# Fitting a helical minibinder to a UrcA family protein

The target was a UrcA family protein from a Chloroflexota bacterium, possibly a single domain of it. Its binding site was mostly helical and was approached by a three-helix, 65-residue minibinder.

Target sequence: MKRTTLTTLMTTLLALAAFASNSHRASADTGDYIDGMKPFAPVIERWAVDARDLTAAALAKPELACSDEMAEMALRGFSIADDLDGMVSGAPKLLVPRHLQVARELRVMASATELACLDAPGAASQTGDAYASFAGPMKQIRAYVSRAGRMIGR

Starting binder: MEKLIKYIKRFIILIRVIFALTNPEKAKDPRLKRIASRMSKEERKEFVSKYTINFLKEFIEFLFE

Here is the predicted structure of the unmutated complex.
Amino acid sequence: MKRTTLTTLMTTLLALAAFASNSHRASADTGDYIDGMKPFAPVIERWAVDARDLTAAALAKPELACSDEMAEMALRGFSIADDLDGMVSGAPKLLVPRHLQVARELRVMASATELACLDAPGAASQTGDAYASFAGPMKQIRAYVSRAGRMIGR
Amino acid sequence: MEKLIKYIKRFIILIRVIFALTNPEKAKDPRLKRIASRMSKEERKEFVSKYTINFLKEFIEFLFE
């Protein structure tokens, strides 16, 4: 059971829930969102970079388009997007649009990696556009989560 | 000619993707079926729109080369 570690992180993030408005506590536990998103955000960003790079690489190396690596990329992307959907109820109200946009763009990127075997140029274009739309909102979520941790004296 | 054949093949794939994402129950290609099953109806419409726009941009750039 890893509740002790999560409890420690939750306690340190309770002050951030106060400044984010307690009127939203009935809908979600903001501390739990910060605790979960802090380690998850680098995983999300790493996957998005890898998906963009792999679809671009498939333009020069056609064997990558139908590879097991490309198929695994798609499966991981959909799994990450599903996990994000499970977290949206806990997201601060100000972050909900950004959170939803990140999840949408990840599904587009994952779908594009699945499409690469059929249409590598189209997959690379779709992934690149989705990554460009993904990066800003993701950076804003990371900045909020990082700043929230610092505000409680960590 | 080779470039034109390439765009014809990609257009056929575009049509297949549109049909599969519009009619997920009728998709027969395993990859297209997986894509269609992983997105909501609204996500599929947005994907199709962006994918079509990207194809048209690339085709227009080809025409002006």
């Amino acid at each position: 059971m890893k509740r002790t570690t999560l409890t420690t992180l939750m306690t340190t993030l309770l002050a951030l829930a106060a400044f984010a408005s307690n009127s939203h506590r009935a809908s979600a536990d903001t501390g739990d969102y910060i605790d979960g998103m802090k380690p998850f955000a680098p995983v999300i960003e790493r996957w998005a970079v890898d998906a963009r790079d792999l679809t671009a690489a498939a333009l020069a190396k056609p064997e990558l388009a139908c590879s097991d690596e490309m198929a695994e990329m798609a499966l991981r992307g959909f799994s990450i997007a599903d996990d994000l959907d499970g977290m949206v109820s806990g997201a601060p109200k100000l972050l909900v649009p950004r959170h939803l946009q990140v999840a949408r763009e990840l599904r587009v990127m994952a779908s594009a990696t699945e499409l690469a075997c059929l249409d590598a140029p189209g997959a690379a274009s779709q992934t690149g556009d989705a990554y460009a739309s993904f990066a800003g909102p993701m950076k804003q979520i990371r900045a909020y989560v990082s700043r929230a941790g610092r505000m409680i004296g960590r | 000619m080779e470039k034109l054949i390439k765009y014809i093949k990609r257009f056929i794939i575009l049509i297949r993707v549109i049909f599969a994402l519009t009619n997920p129950e009728k998709a027969k290609d395993p990859r297209l079926k997986r894509i269609a099953s992983r997105m909501s109806k609204e996500e599929r419409k947005e994907f199709v729109s962006k994918y079509t726009i990207n194809f048209l941009k690339e085709f227009i750039e080809f025409l002006f080369e």

The site mixed nonpolar residues (Phe78, Val108, Leu115, Leu118) with acidic ones (Glu105, Glu114, Asp119, Asp129) and the polar Ser125 and Gln126. Throughout, residues numbered above 65 are the target's and the rest are the binder's.

All structures and outcomes were computed, and none was measured in the laboratory. Each round edited the working design, the best so far, and was judged against it.

## Round 1: R10Y and Y51F

Arg10, in helix 1, formed a salt bridge with target Asp119 and lay against Pro121. Tyr51, in helix 3, touched Leu115, Gly122 and Gln126 and hydrogen-bonded to Asp119 and Gln126. The modelled interface deteriorated sharply, leaving no reliable binding geometry. Removing both a positive charge and a hydroxyl may have left Asp119 poorly partnered.

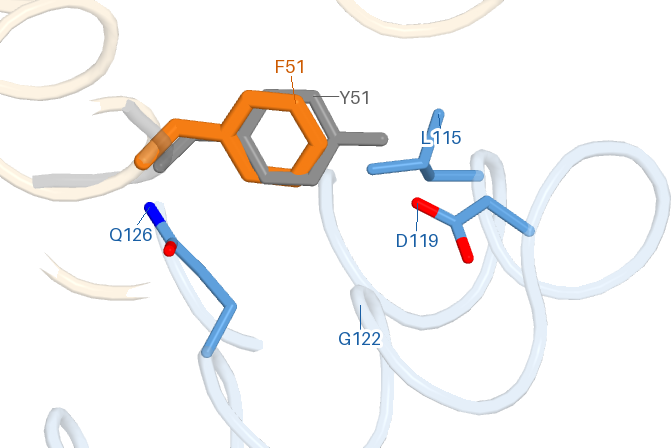
Y51F overlaid on the earlier pose near target Asp119 and Gln126, with the old side chain gray, the new one orange and target residues blue. Only one of the repeated predictions is pictured each time, with dashes for its possible hydrogen bonds; only those that persist from model to model count as bonds in the text.

## Round 2: I13K and E46D

Ile13, in helix 1, rested on target Leu118, while Glu46, in helix 3, had no lasting contact. The variant was expected to be a much weaker binder. Lys13 touched Leu118 and Asp119 and hydrogen-bonded to the Leu118 backbone, Asp46 stayed free, and Tyr51 lost its packing against Gln126. A charge beside the nonpolar leucine may have been costly.

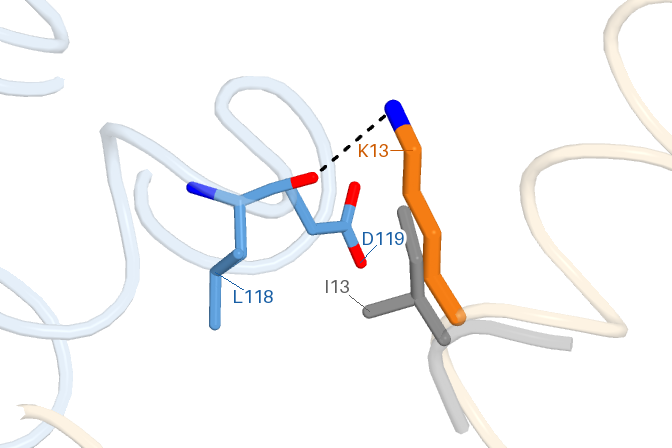
I13K beside target Leu118 and Asp119.

## Round 3: N54S and E58D

In helix 3, Asn54 touched target Ser125 and hydrogen-bonded to Gln126 and Asp129, and Glu58 hydrogen-bonded to Ser125. Shortening both was predicted to destabilize the complex severely. Ser54 only grazed the target and Asp58 held no contact, probably for lack of reach.

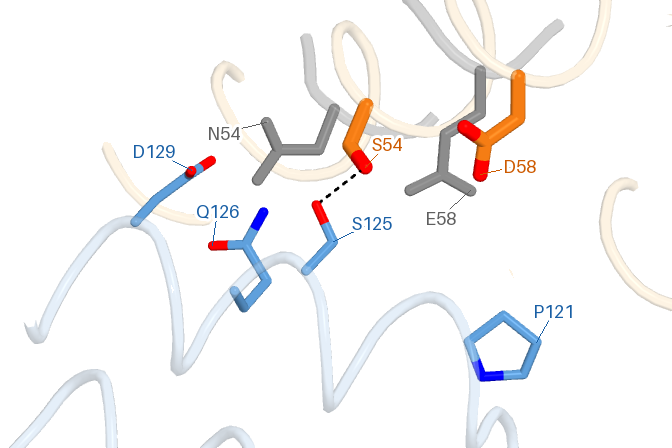
N54S and E58D opposite target Ser125, Gln126 and Asp129.

## Round 4: R10L, I35V and E58D

Arg10 paired with target Asp119 and Glu58 with Ser125, while Ile35, in helix 2, sat against Ser111, Glu114 and Leu115. The edits were expected to reduce affinity greatly. Val35 kept its neighbours and Asp58 this time reached Ser125, but Leu10 touched only Pro121. The missing salt bridge was a plausible cause.

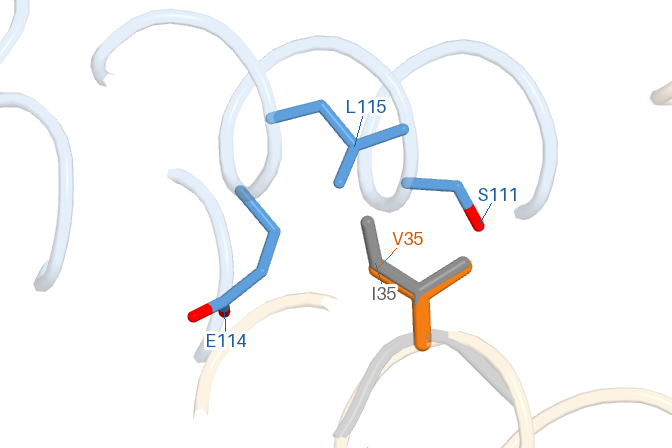
I35V against target Ser111, Glu114 and Leu115.

## Round 5: I35Q and F47L

Ile35 and the helix 3 residue Phe47 both covered target Ser111 and Leu115, with Phe47 also reaching Val108 and Gln126. A far weaker binder was predicted, and its placement was uncertain. A polar amide and a smaller leucine probably covered this largely nonpolar patch poorly.

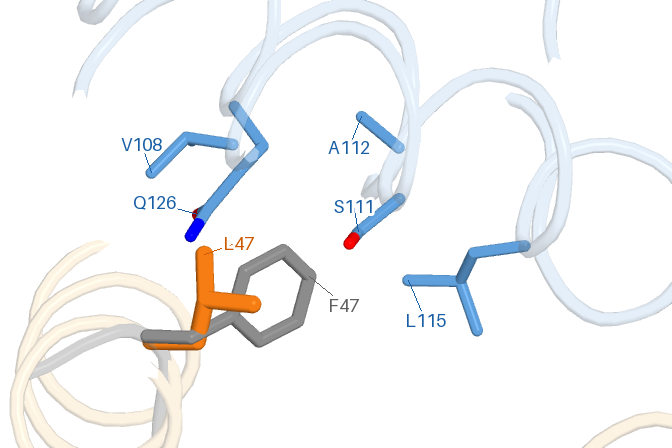
F47L overlaid on the earlier pose near target Val108, Ser111 and Leu115.

## Round 6: I13T and K50R

Ile13 touched target Leu118, and Lys50, in helix 3, formed a salt bridge with Glu105. The modelled interface improved, and both edits entered the working design. Thr13 stayed on Leu118, while Arg50 paired with Asp129 as well as Glu105. Its broad guanidinium group may have suited this acidic region, although neither edit was tested alone.

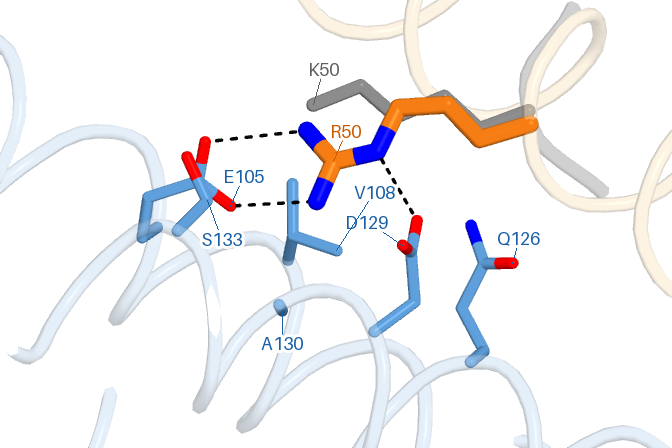
K50R near target Glu105 and Asp129.

## Round 7: I35L and E58R

Ile35 lay on target Ser111, Glu114 and Leu115, and Glu58 bonded to Ser125. Predicted affinity fell steeply. Leu35 lost Leu115, Arg58 merely brushed Pro121 and Ser125, and Thr13 and Phe47 left Leu118 and Val108, respectively. The altered shapes may have shifted the binder's seating.

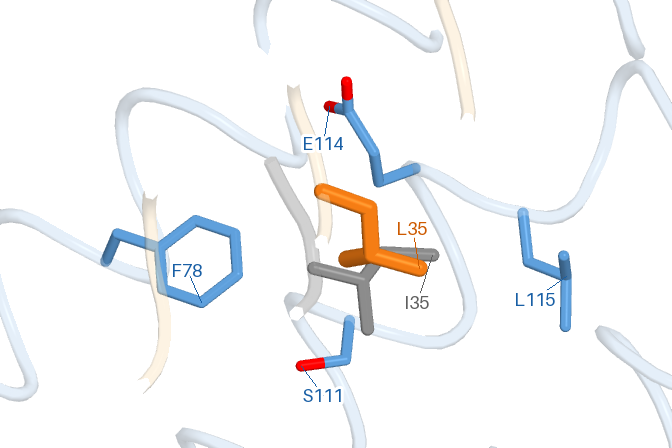
I35L near target Ser111, Glu114 and Leu115.

## Round 8: R10I and E58Q

Arg10 supplied the salt bridge to target Asp119, and Glu58 a hydrogen bond to Ser125. The complex was predicted to be much less stable. Gln58 preserved its bond, whereas Ile10 scarcely met Asp119, again suggesting a need for positive charge there.

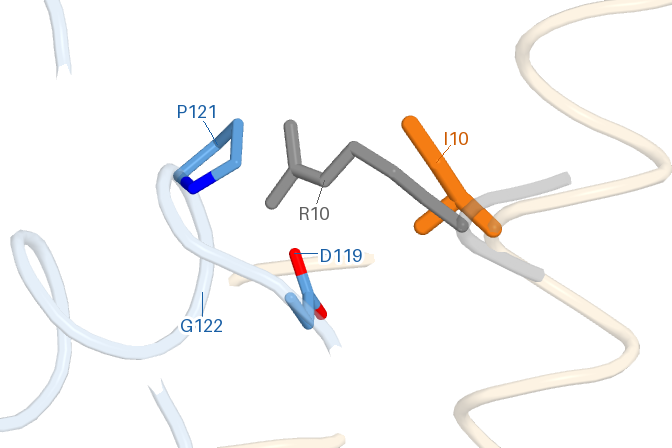
R10I beside target Asp119 and Pro121.

## Round 9: R10P and R31E

Arg10 engaged target Asp119, while Arg31, in helix 2, paired with Glu114 and touched Cys117 and Leu118. The modelled interface deteriorated greatly. Pro10 lost contact, and Glu31 only skimmed Glu114 and Cys117. Proline may also have distorted helix 1, and the new carboxylate was probably repelled by Glu114.

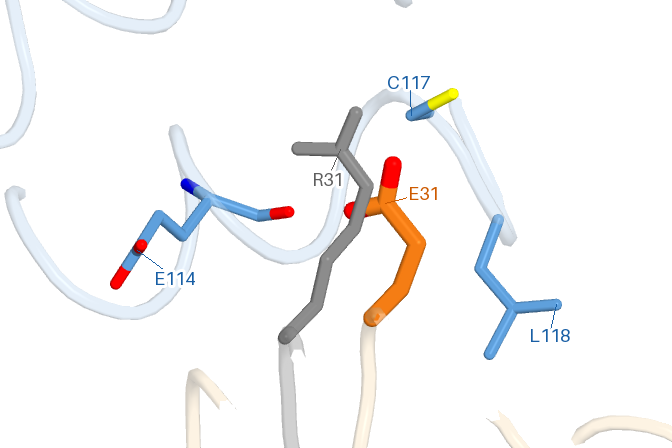
R31E near target Glu114, Cys117 and Leu118.

## Round 10: T13I, E43D and N54S

Thr13 touched target Leu118, Glu43 in helix 3 brushed Arg104 and Arg107, and Asn54 contacted Ser125 and Gln126. Expected affinity was essentially unchanged, and the edits were not kept. Ile13 touched Leu118 and Asp119, Asp43 remained peripheral, and Ser54 lost the hydrogen bond to Gln126. Neither Thr13 nor Asn54 seemed essential, which cast suspicion on E58D in round 3, albeit in a different background.

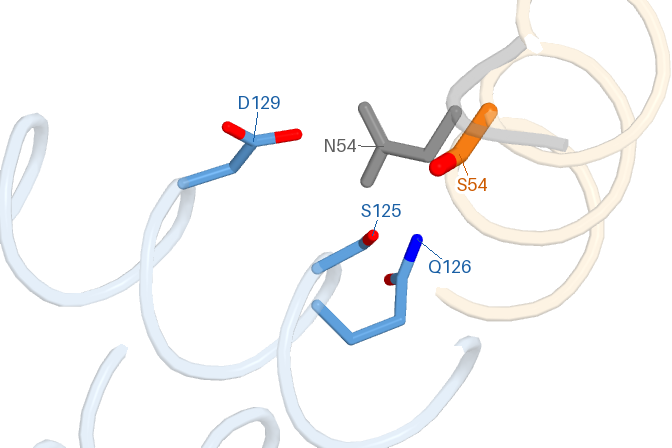
N54S opposite target Ser125, Gln126 and Asp129.

## Round 11: R38K and S49K

Arg38, in helix 2, lay on target Phe78 and made a backbone hydrogen bond with Arg107. Ser49, in helix 3, had no persistent partner. The pair was expected to enhance affinity and was carried forward. Lys38 retained only Phe78, Lys49 stayed unengaged, and Tyr51 gained packing against Asp119. These contacts did not clearly explain the gain, though added positive charge may have complemented the acidic site.

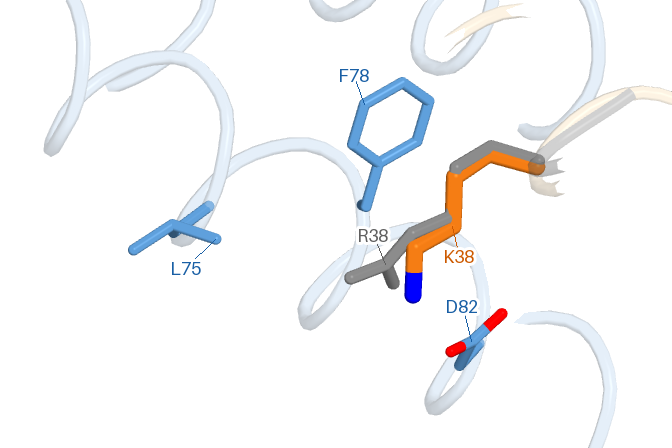
R38K near target Leu75, Phe78 and Asp82.

## Round 12: A20S, M39L and V48I

Met39, in the loop after helix 2, touched target Ser111. Ala20 in helix 1 and Val48 in helix 3 made no regular contact. The edits were predicted to stabilize the complex, and all joined the working design. Leu39 lay against Arg107, Asp29 gained Leu118, and Ile35 lost Leu115, while Ser20 and Ile48 stayed off the target. A subtle reseating was possible, but no single edit could be credited.

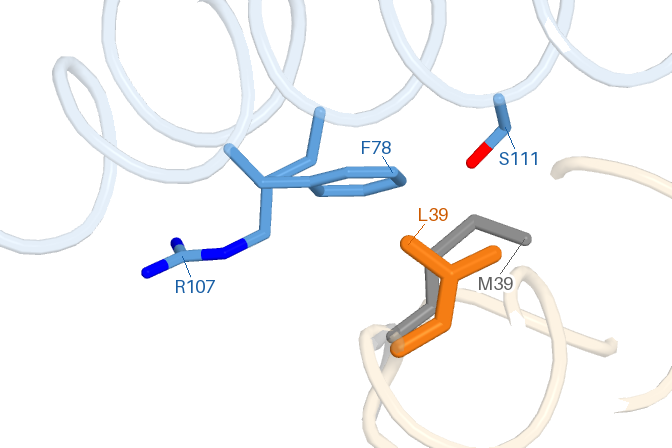
M39L near target Phe78, Arg107 and Ser111.

## Round 13: D29N, I35Q and R50Y

The loop residue Asp29 touched target Leu118, Ile35 met Ser111 and Glu114, and Arg50 now paired with Glu105 alone. This variant was expected to bind far more weakly and had no dependable pose. Gln35 had accompanied the same result in round 5, though losing the charge at position 50 could also have contributed.

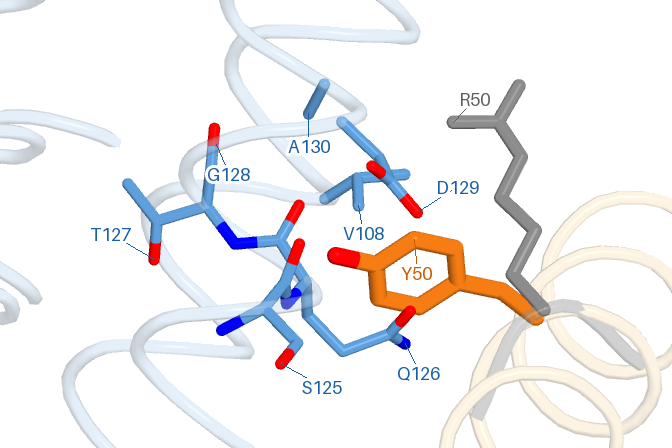
R50Y overlaid on the earlier pose near target Val108, Gln126 and Asp129.

## Round 14: R31L and R50Q

Arg31 rested on target Cys117, and Arg50 paired with Glu105. Replacing both was predicted to destabilize the complex strongly. Leu31 touched Glu114, while Gln50 lost the salt bridge and just grazed Gln126. Neutral side chains probably complemented these acidic surroundings less well.

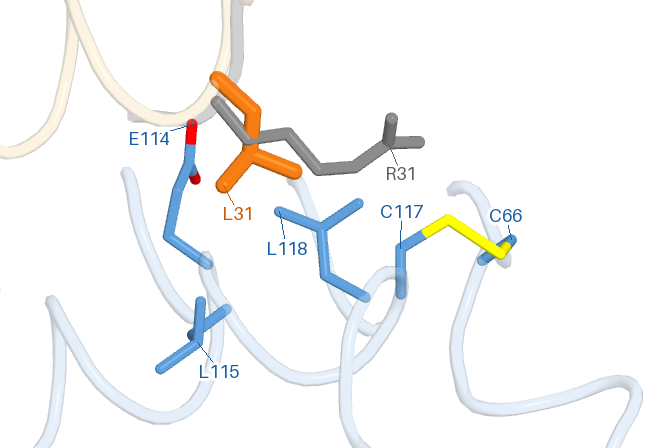
R31L near target Glu114, Cys117 and Leu118.

## Round 15: R10Y and K38R

Arg10 touched target Pro121 and paired with Asp119, and Lys38 lay on Phe78. A weaker binder was predicted. Tyr10 kept both neighbours without the salt bridge, while Arg38 kept Phe78 and gained a salt bridge to Asp82, which apparently did not compensate. The decline was milder than in round 1, hinting that Y51F had done harm there, although the backgrounds differed.

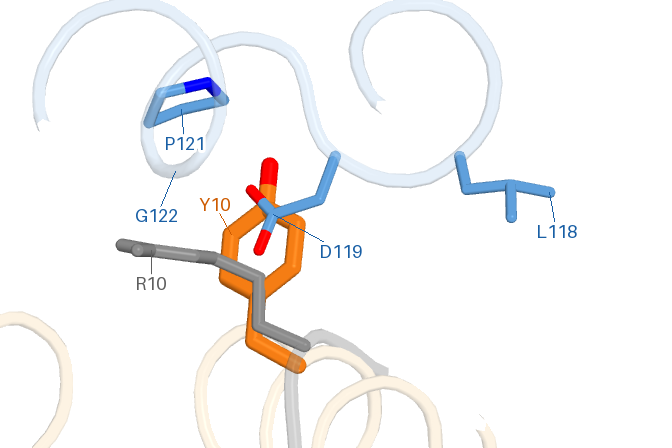
R10Y beside target Asp119 and Pro121.

## Round 16: R16L and R31K

Arg16, in helix 1, lightly touched target Leu118, and Arg31 lay on Cys117. The modelled interface held about level, and the working design stood. Leu16 made no lasting contact, while Lys31 kept Cys117 and paired with Glu114. Either basic residue appeared to suit position 31.

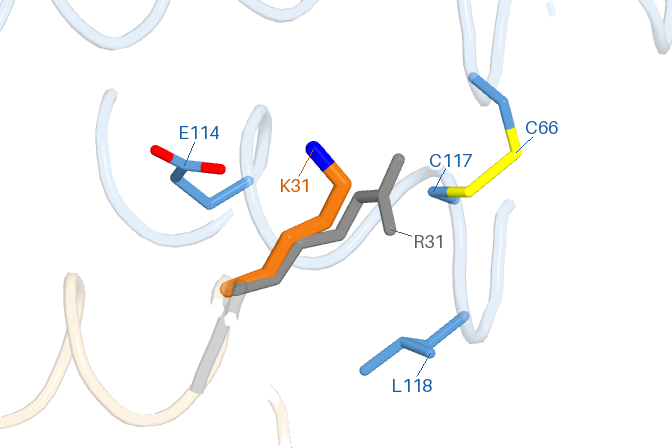
R31K near target Glu114 and Cys117.

## Round 17: T13S, K38M and R50Q

Thr13 touched target Leu118, Lys38 touched Phe78, and Arg50 paired with Glu105. The edits were expected to reduce affinity. Ser13 traded packing for a hydrogen bond to the Leu118 backbone, Met38 kept Phe78, and Gln50 again lost the salt bridge, a likely cost. The steeper fall in round 14 suggested that R31L had carried its own penalty.

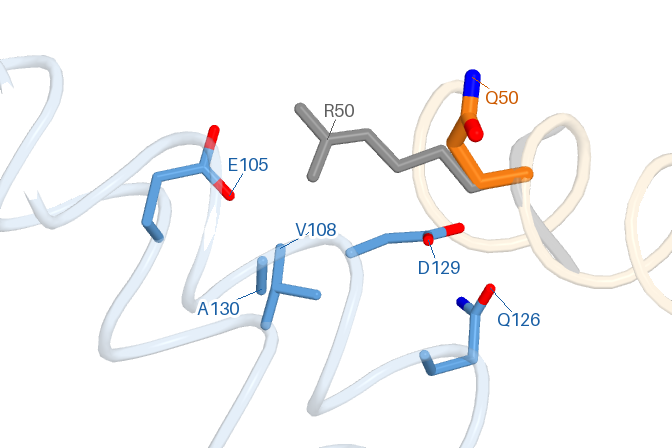
R50Q near target Glu105, Gln126 and Asp129.

## What the target wants from a binder

The best design came from round 12 and carried I13T, A20S, R38K, M39L, V48I, S49K and K50R. Its interface was modelled with confidence, and it was expected to be a much stronger binder than the starting design.

Final binder: MEKLIKYIKRFITLIRVIFSLTNPEKAKDPRLKRIASKLSKEERKEFIKRYTINFLKEFIEFLFE

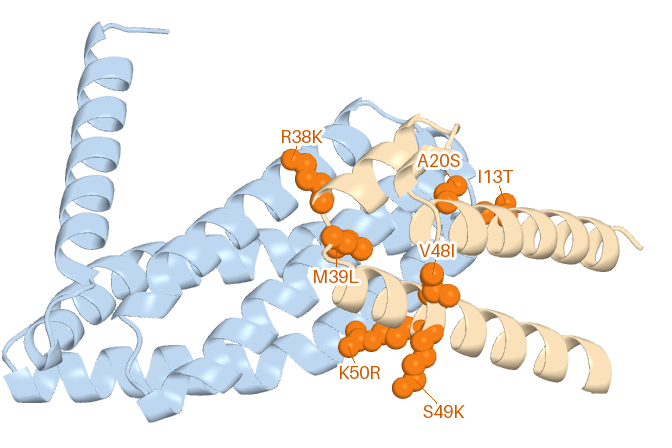
The final complex, with the target pale blue, the binder pale orange and the side chains changed from the start as orange spheres.

Because edits always came in groups, preferences at single positions remain inferences. The predictions favor basic residues facing the target's acids: Arg10 at Asp119, Arg50 at Glu105, and arginine or lysine at position 31 near Glu114, which the unedited Arg34 also engaged. They favor Ile35 and the aromatic Phe47 over the patch around Ser111 and Leu115, Tyr51 with its hydroxyl available to Asp119, and Glu58 at Ser125.

Threonine or isoleucine at position 13 suited Leu118, and Lys38 and Leu39 accompanied predicted gains near Phe78 and Arg107. Positions 16, 43 and 54 appeared more forgiving. The predictions argue against removing positive charge at positions 10, 31 or 50, placing lysine at 13, reshaping the side chains at 35 or 47 or making 35 polar, and replacing Tyr51 or Glu58.